Side-chain changes in a minibinder against an Imm8 family immunity protein

The target was an Imm8 family immunity protein from Wielerella bovis.

Target sequence: MLIPELKKISCLDYDLTEFPPEIRDNFCILLILKIGFAGKTNMDTFNVAVCSPKWLANHLEKPQSGRHMIIMQSFDFPELLILIRRILNHCQAETESLAIQKMTRYFAWELEDTSSLCYPYFYF

Starting binder sequence: DELEKLFIKARELLKEYLKKKGFKDPRRIWSLFVDKKNKVVKFLVTINDKTYLFRVKNGKVKLIKEVSHFIDLQ

Backbone model:
Amino acid sequence: MLIPELKKISCLDYDLTEFPPEIRDNFCILLILKIGFAGKTNMDTFNVAVCSPKWLANHLEKPQSGRHMIIMQSFDFPELLILIRRILNHCQAETESLAIQKMTRYFAWELEDTSSLCYPYFYF
Amino acid sequence: DELEKLFIKARELLKEYLKKKGFKDPRRIWSLFVDKKNKVVKFLVTINDKTYLFRVKNGKVKLIKEVSHFIDLQ
Repeated sequence: MLIPELKKISCLDYDLTEFPPEIRDNFCILLILKIGFAGKTNMDTFNVAVCSPKWLANHLEKPQSGRHMIIMQSFDFPELLILIRRILNHCQAETESLAIQKMTRYFAWELEDTSSLCYPYFYF
Repeated sequence: DELEKLFIKARELLKEYLKKKGFKDPRRIWSLFVDKKNKVVKFLVTINDKTYLFRVKNGKVKLIKEVSHFIDLQ
């Protein structure tokens, strides 16, 4: 069984190690994940949004799918990593292709056919 | 839907911009946020293993930054 490994992580707007305390429970951020497999240097790029319930309550106007979204009450980087790694463990498979297929249930893959999946998050 | 029309127009402007500027073979263009009030759409674009943030506002496309501050988790 091949288990995907989170190799690198970045956040578009914030330093994940110095997250602003004033928005700790009121945020919606986009993560860029570099995920590969043990003993290999190649990585695939995935995205996932991380949102707090307070942010969602104040910004959703119309129904939206929760696909490719992590919800957490307040930002905590160690807890976020624990969840992502738990998800990746559930994405283990006999081949890399199958593991990636499972990962697309949770994270937006760089090579996924996404013509129909570019729904934006709304706020006013 | 006015919001969907804004997104579709912004995406087409971004595609044209990428072609003109010589960004070849974008693998994925996905929207990050739509600010309906100010008519701003932000896109994350992956090209040649690099990830870029673009903004479309008032019919104009701007490259905001390359995502470059990755934390190694090994």

All structures, and all judgments of whether binding rose, fell or held steady, came from computation rather than measurement.

The first step made Val34Phe and Thr51Val in the starting binder, and predicted affinity increased. Phe34, on the first strand, kept valine's contact with target Pro120, reached Tyr123 and formed a backbone hydrogen bond with Phe122. Position 51, on the third strand, remained peripheral. The aromatic ring plausibly suited the target's ring-rich tail, although neither change was tested alone. This design became the parent, the running best on which further changes were made.

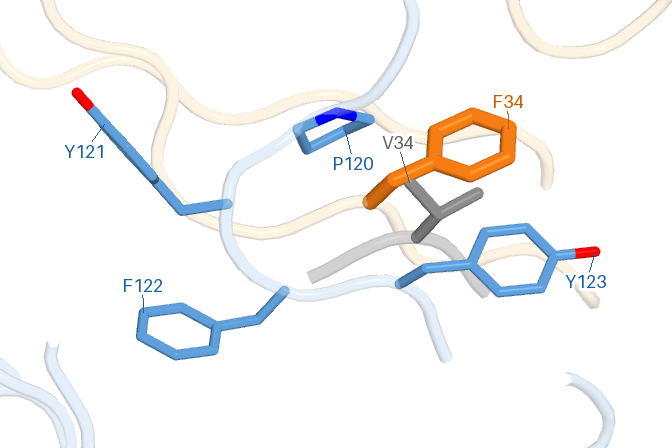
Val34Phe beside target Pro120 to Tyr123, with the old side chain gray, the new one orange and target residues blue. Throughout, dashed lines are the polar contacts of just the one model drawn; some don't hold up in repeat predictions, and the text doesn't count them.

Arg28Phe and Leu32Met, both on the first strand, left predicted affinity about the same. Met32 gained contact with target Ala49 and Pro120 where leucine had only grazed the tail, but Phe28 gave up arginine's contact with target Leu111. Gains and losses may have cancelled, and the parent was kept.

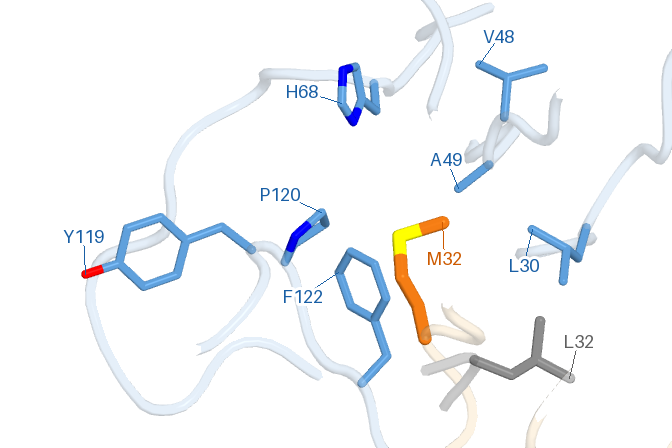
Leu32Met near target Leu30, Ala49, Pro120 and Phe122.

With Ile29Val and Lys65Tyr, the modelled interaction was essentially unchanged, and neither was adopted. Position 29 made no lasting contact in either form. On the fourth strand, Tyr65 lay against target Leu12 as lysine had, and replaced the hydrogen bond to that residue's backbone with one to Asp13, apparently an even exchange.

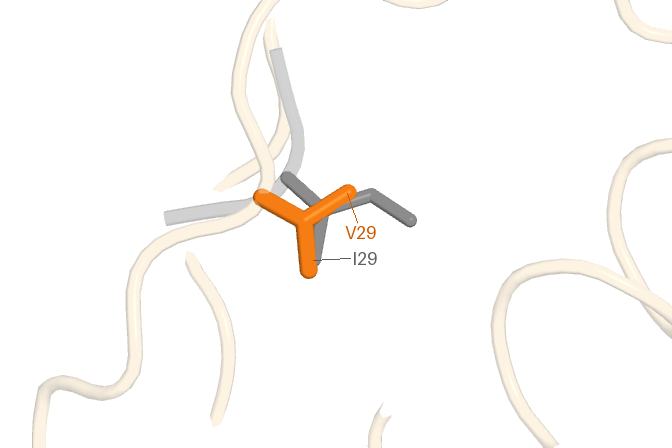
Ile29Val, with no target residue near enough to be drawn.

The calculation was also indifferent to Phe34Tyr with Leu73Phe. Tyr34 kept the backbone bond to target Phe122 and the contact with Tyr123, but left Pro120. In the binder's terminal loop, Phe73 covered target Leu6, Ile9 and Leu81 as leucine had, and added side-chain contact with Lys7 and Lys8. This hydrophobic patch seemed to accept either residue. The parent stood.

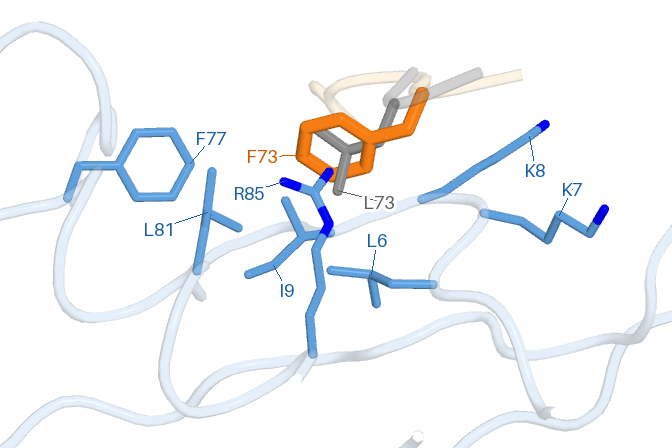
Leu73Phe among target Leu6, Lys7, Lys8, Ile9 and Leu81.

Leu32Tyr, paired with Leu73Phe, was expected to preserve affinity and was not carried forward. Phe73 repeated its broader contacts. Tyr32 settled against target Phe122, but binder Phe33 and Phe34 lost their interactions with that residue, suggesting that contacts had merely been redistributed.

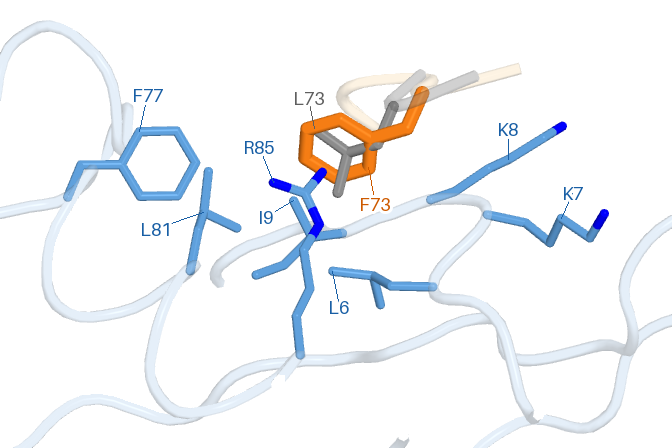
Leu73Phe beside target Leu6, Ile9, Phe77 and Leu81.

Arg27Asn with Leu32Ile was predicted to bind more tightly and became the parent. Unlike the loosely engaged leucine, Ile32 rested on target Pro120 and formed a backbone hydrogen bond with Phe122. Beta-branched side chains favor extended conformations, which may have helped this strand pairing. Asn27 only brushed target Leu111, where arginine had made no steady contact. Binder Phe7 and Arg11, on the helix, also gained interactions with the target loop around Leu117.

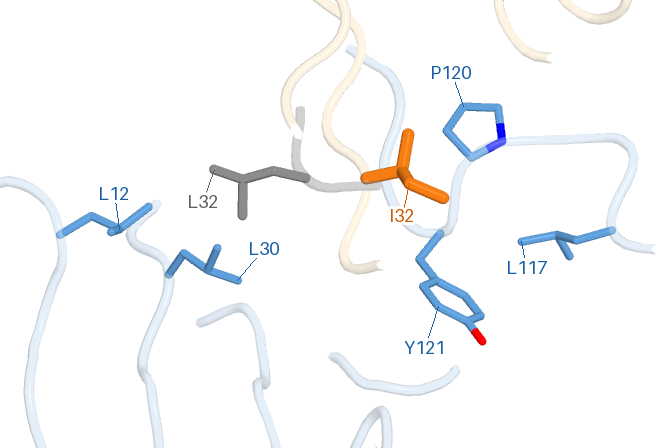
Leu32Ile near target Leu12, Leu30, Pro120 and Tyr121.

Predicted affinity decreased sharply with Glu4Asp, Phe33Leu and Leu44Gln. On the second strand, Leu44 had touched target Leu12, Leu30, Ile32 and Asn47; glutamine hydrogen-bonded to Asn47 but lost both leucines. The shorter Asp4, on the helix, lost target Cys118, while Leu33 still met Phe124. A polar amide on a largely hydrophobic surface was a plausible cause, though not an isolated one.

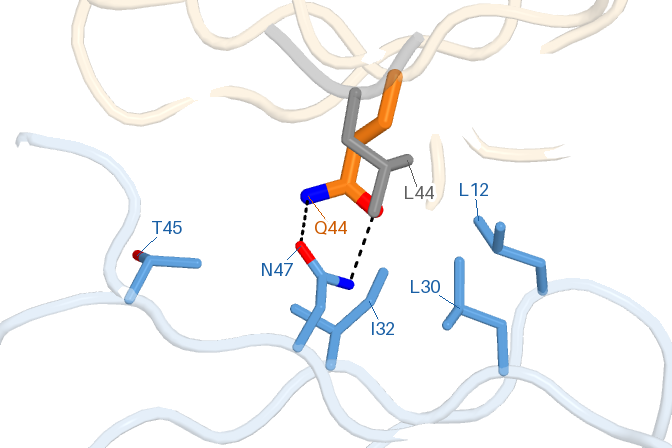
Leu44Gln among target Leu12, Leu30, Ile32 and Asn47.

Glu4Phe, Asp49Glu and Gln74Phe were strongly disfavored by the calculation, which could not place the binder reliably. In the parent, Glu4 had touched target Cys118 and Tyr119, the loop residue Asp49 had sat loosely by Lys34, and the terminal Gln74 had lain against Lys7 while hydrogen-bonding to the Leu6 backbone. Without dependable new contacts, the loss could not be assigned.

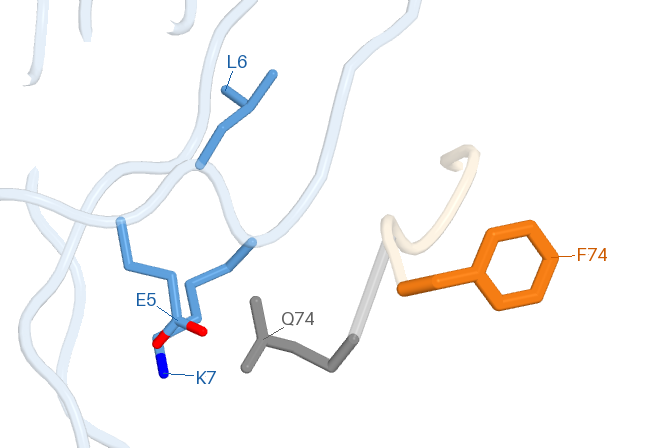
Gln74Phe near target Glu5, Leu6 and Lys7.

The modelled interaction got weaker with Arg11Glu, Ile29Phe and Lys65Met. Arg11 had hydrogen-bonded to the backbone of target Thr114, Ser115 and Leu117; glutamate, which cannot donate to backbone carbonyls, lost these bonds. Met65 let go of target Leu12, and Phe29 came only marginally into reach of Thr114. Losing either donor side chain could have contributed.

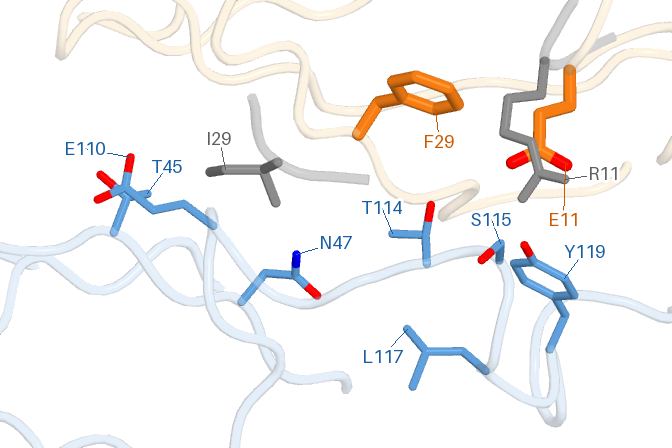
Arg11Glu and Ile29Phe near target Thr114, Ser115, Leu117 and Tyr119.

Val51Ser and Ile71Phe were expected to reduce affinity greatly. In the terminal loop, Phe71 kept the backbone bond to target Ile9, but touched Ile9 and Thr17 instead of Leu16 and Phe77, suggesting that the ring fitted isoleucine's site poorly. Ser51 stayed peripheral, though serine favors strands less than valine does. Binder Ile32 also lost its backbone bond to target Phe122.

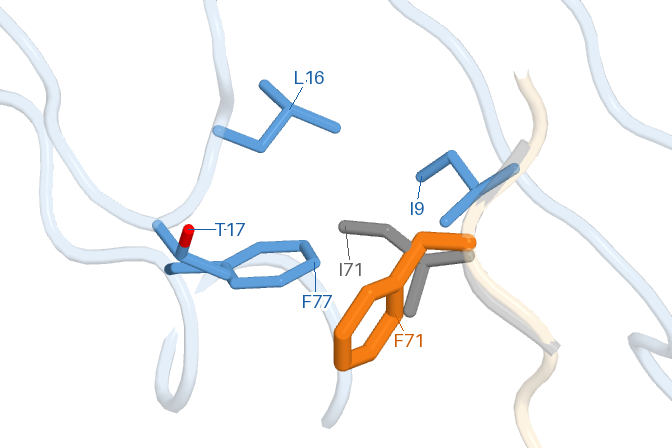
Ile71Phe among target Ile9, Leu16, Thr17 and Phe77.

A design carrying Ile29Met and Lys65Ile was predicted to bind more weakly. Position 29 again stayed out of contact, while Ile65 lost both the hydrogen bond and the side-chain contact with target Leu12. Together with the tolerated tyrosine and the disfavored methionine design, this suggested that position 65 benefited from a long hydrogen-bond donor.

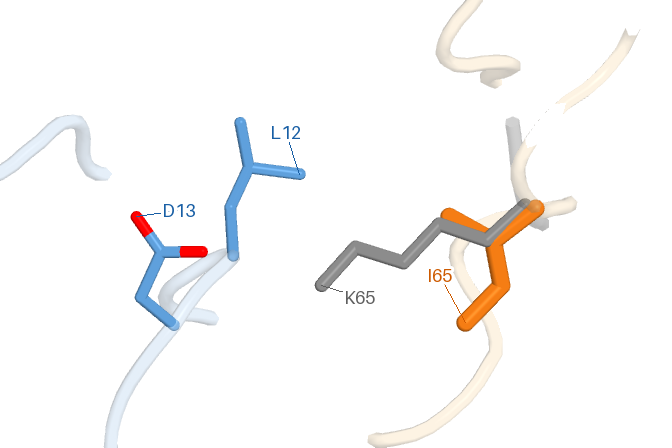
Lys65Ile beside target Leu12 and Asp13.

Glu4Lys, Lys65Leu and Phe70Leu caused a large decrease in predicted affinity, and the binding arrangement became uncertain. The changes reversed a charge beside target Cys118 and Tyr119, removed the donor to Leu12, and shrank a terminal-loop residue that had spanned target Lys8, Ile9, Ser10, Ile32 and Lys34. Their effects could not be separated.

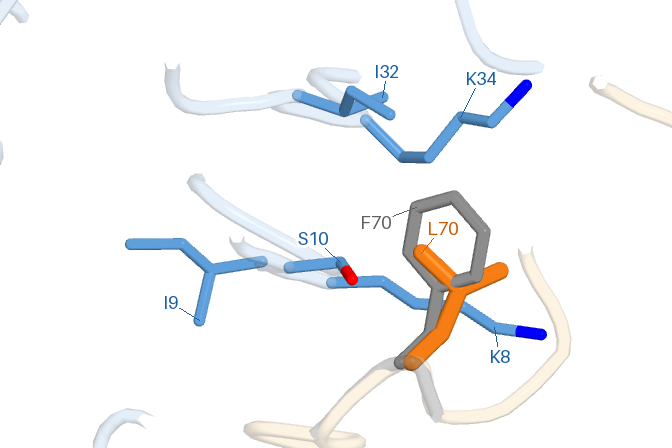
Phe70Leu near target Lys8, Ile9, Ser10, Ile32 and Lys34.

The calculation heavily disfavored Phe7Pro, Leu44Ala and Lys65Ser. Phe7 had covered target Leu117 through Pro120, whereas proline reached only Pro120 and may have distorted the helix. Ala44 lost all of leucine's contacts, and Ser65 scarcely reached target Leu12, probably because both were too short.

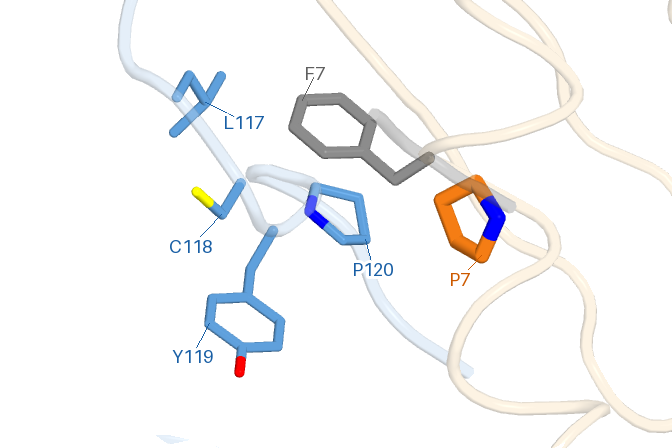
Phe7Pro beside target Leu117, Cys118, Tyr119 and Pro120.

Phe7Ile, Ser31Pro and His69Asn increased predicted affinity, and this design became the parent. Ile7 also touched only target Pro120, so phenylalanine's wider reach was apparently dispensable. On the first strand, Pro31 exchanged serine's hydrogen bond to target Asn47 for contact with Cys118, while loop position 69 stayed marginal. Binder Asn27 and Arg28 gained hydrogen bonds to target Glu110 and the Glu112 backbone, respectively, and binder Glu4 left Cys118 and Tyr119. The benefit may have come from this rearrangement and could not be credited to one change.

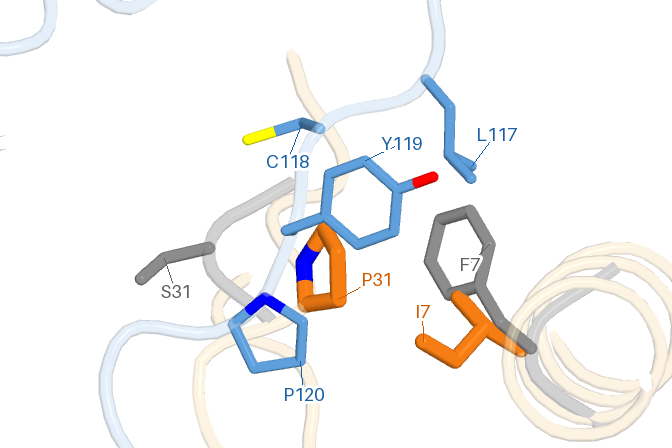
Ser31Pro and Phe7Ile near target Leu117 to Pro120, with the old binder superimposed on the new pose.

With Phe33Trp, Leu44Ala and Leu73Ser, the modelled interaction got much weaker and no trustworthy arrangement emerged. In the parent, Phe33 had met target Phe122 and Phe124, Leu44 had touched Asn47, and Leu73 had covered Leu6, Ile9 and Leu81. Replacing the leucines with small residues removed hydrophobic surface, a plausible but unconfirmed explanation.

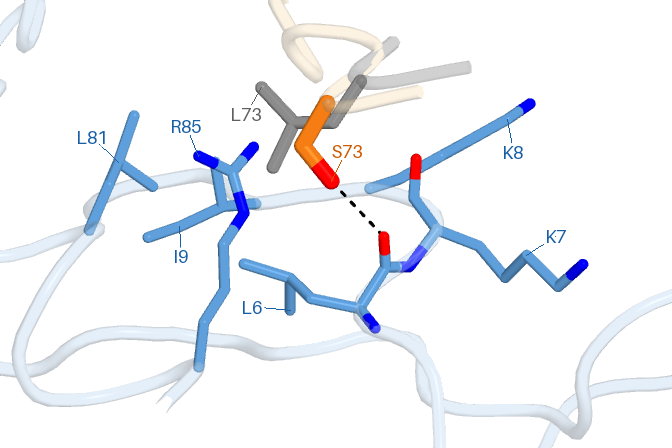
Leu73Ser near target Leu6, Ile9, Leu81 and Arg85.

Arg28Gln, Phe33Val and Phe70Tyr were expected to reduce affinity. Gln28 still engaged target Glu110 and Glu112, but lost the hydrogen bond to Thr114 and the positive charge suited to this acidic loop. Val33 no longer reached target Phe122 or Phe124. Tyr70 kept phenylalanine's contacts, so these did not reveal whether its hydroxyl carried a cost.

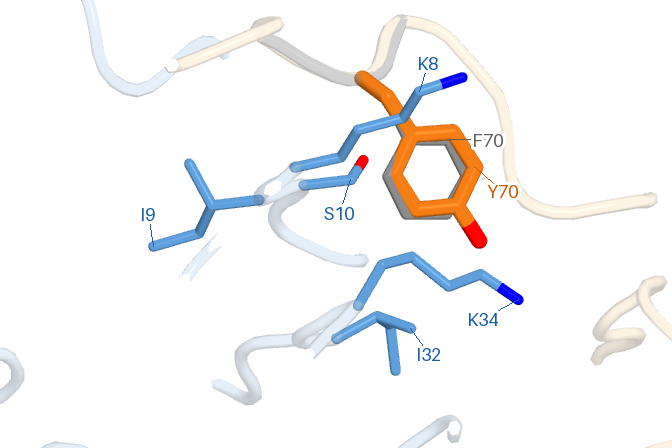
Phe70Tyr against target Lys8, Ile9, Ser10, Ile32 and Lys34.

Predicted affinity held about level with Phe33Lys and Ile71Val, and the parent was retained. Lys33 traded the aromatic contacts for a salt bridge with target Asp13, which may have compensated in a way valine could not. Val71 lost target Leu16 but kept Phe77 and the backbone bond to Ile9.

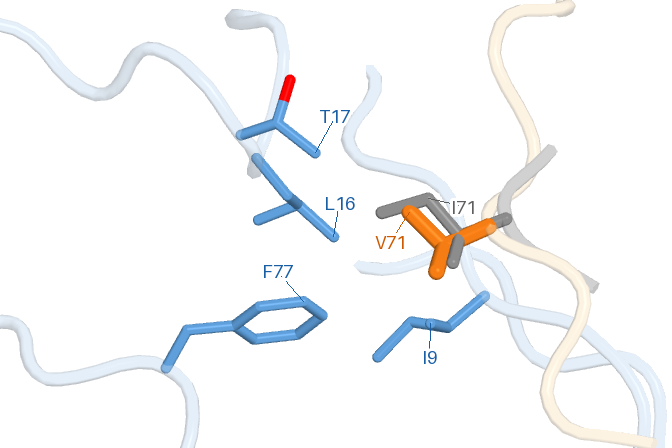
Ile71Val among target Ile9, Leu16, Thr17 and Phe77.

Asn27Trp with Ile32Ser was predicted to bind far more weakly. Trp27 lost asparagine's interactions with target Glu110 and Leu111. Ser32 lost the contact with target Leu30 and the backbone bonds to Tyr121 and Phe122, suggesting that a small polar residue could not maintain the strand pairing.

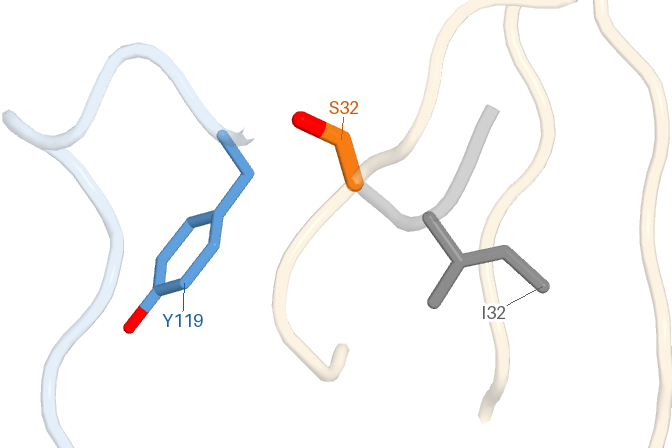
Ile32Ser near target Tyr119, with the old binder superimposed on the new pose.

Ile32Pro, Asp49Asn and Leu73Gln lowered predicted affinity steeply. Proline lacks a backbone amide hydrogen, and Pro32 lost the pairing with target Tyr121 and Phe122, touching Cys118 instead. Asn49 lost a backbone hydrogen bond to target Lys34. Gln73 kept leucine's contacts and added a hydrogen bond to target Arg85, but placed a polar group on a hydrophobic patch. Broken strand pairing was a likely contributor.

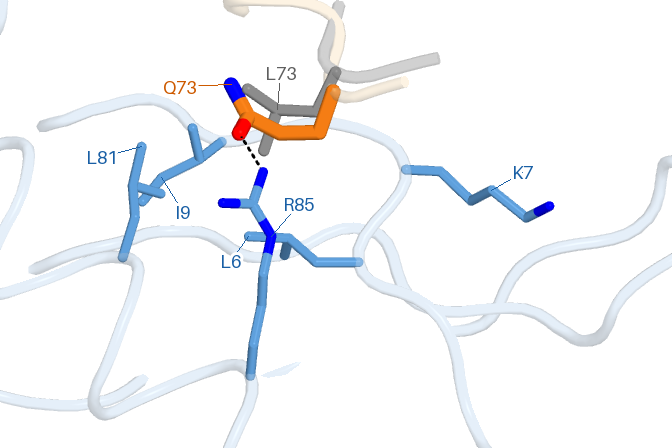
Leu73Gln among target Leu6, Lys7, Ile9, Leu81 and Arg85.

The best design carried Phe7Ile, Arg27Asn, Ser31Pro, Leu32Ile, Val34Phe, Thr51Val and His69Asn. It was predicted to bind far more tightly than the starting binder, with a confidently modelled interface.

Final binder sequence: DELEKLIIKARELLKEYLKKKGFKDPNRIWPIFFDKKNKVVKFLVTINDKVYLFRVKNGKVKLIKEVSNFIDLQ

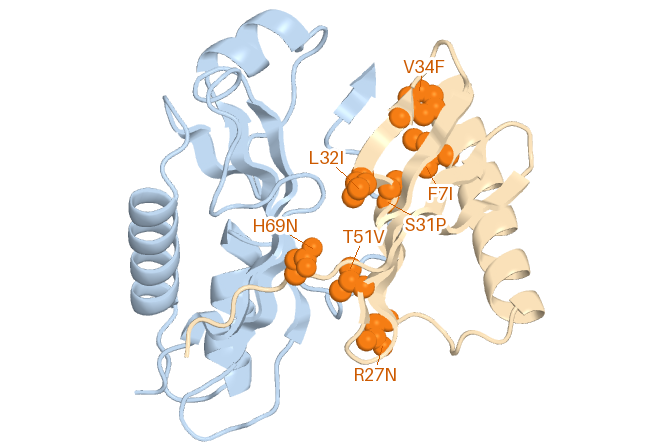
The final complex, with the target pale blue, the binder pale orange and side chains that differ from the start as orange spheres.

Overall, the predictions favored a binder that paired its backbone with the target in two regions and laid hydrophobic side chains alongside. In one, binder Ile32, Phe34 and Lys36 bonded to the target tail from Tyr121 to Phe124, with isoleucine favored at 32 and an aromatic ring at 34. In the other, binder Ile71 and Leu73 bonded to target Ile9 and Lys7. This terminal loop did best with phenylalanine at 70, isoleucine or valine at 71, and leucine or phenylalanine at 73. Favored designs also kept leucine at 44 and a long donor at 65 beside target Leu12, where tyrosine could replace lysine. In the best design, binder Asn27 and Arg28 supplied hydrogen bonds to the acidic loop around target Glu110.

The predictions argued against serine or proline at 32, small or polar residues at 44 and 73, phenylalanine at 71, and short or purely hydrophobic residues at 65. Every design that replaced binder Glu4 was also strongly disfavored. Because changes were always made in combination, these preferences remained inferences.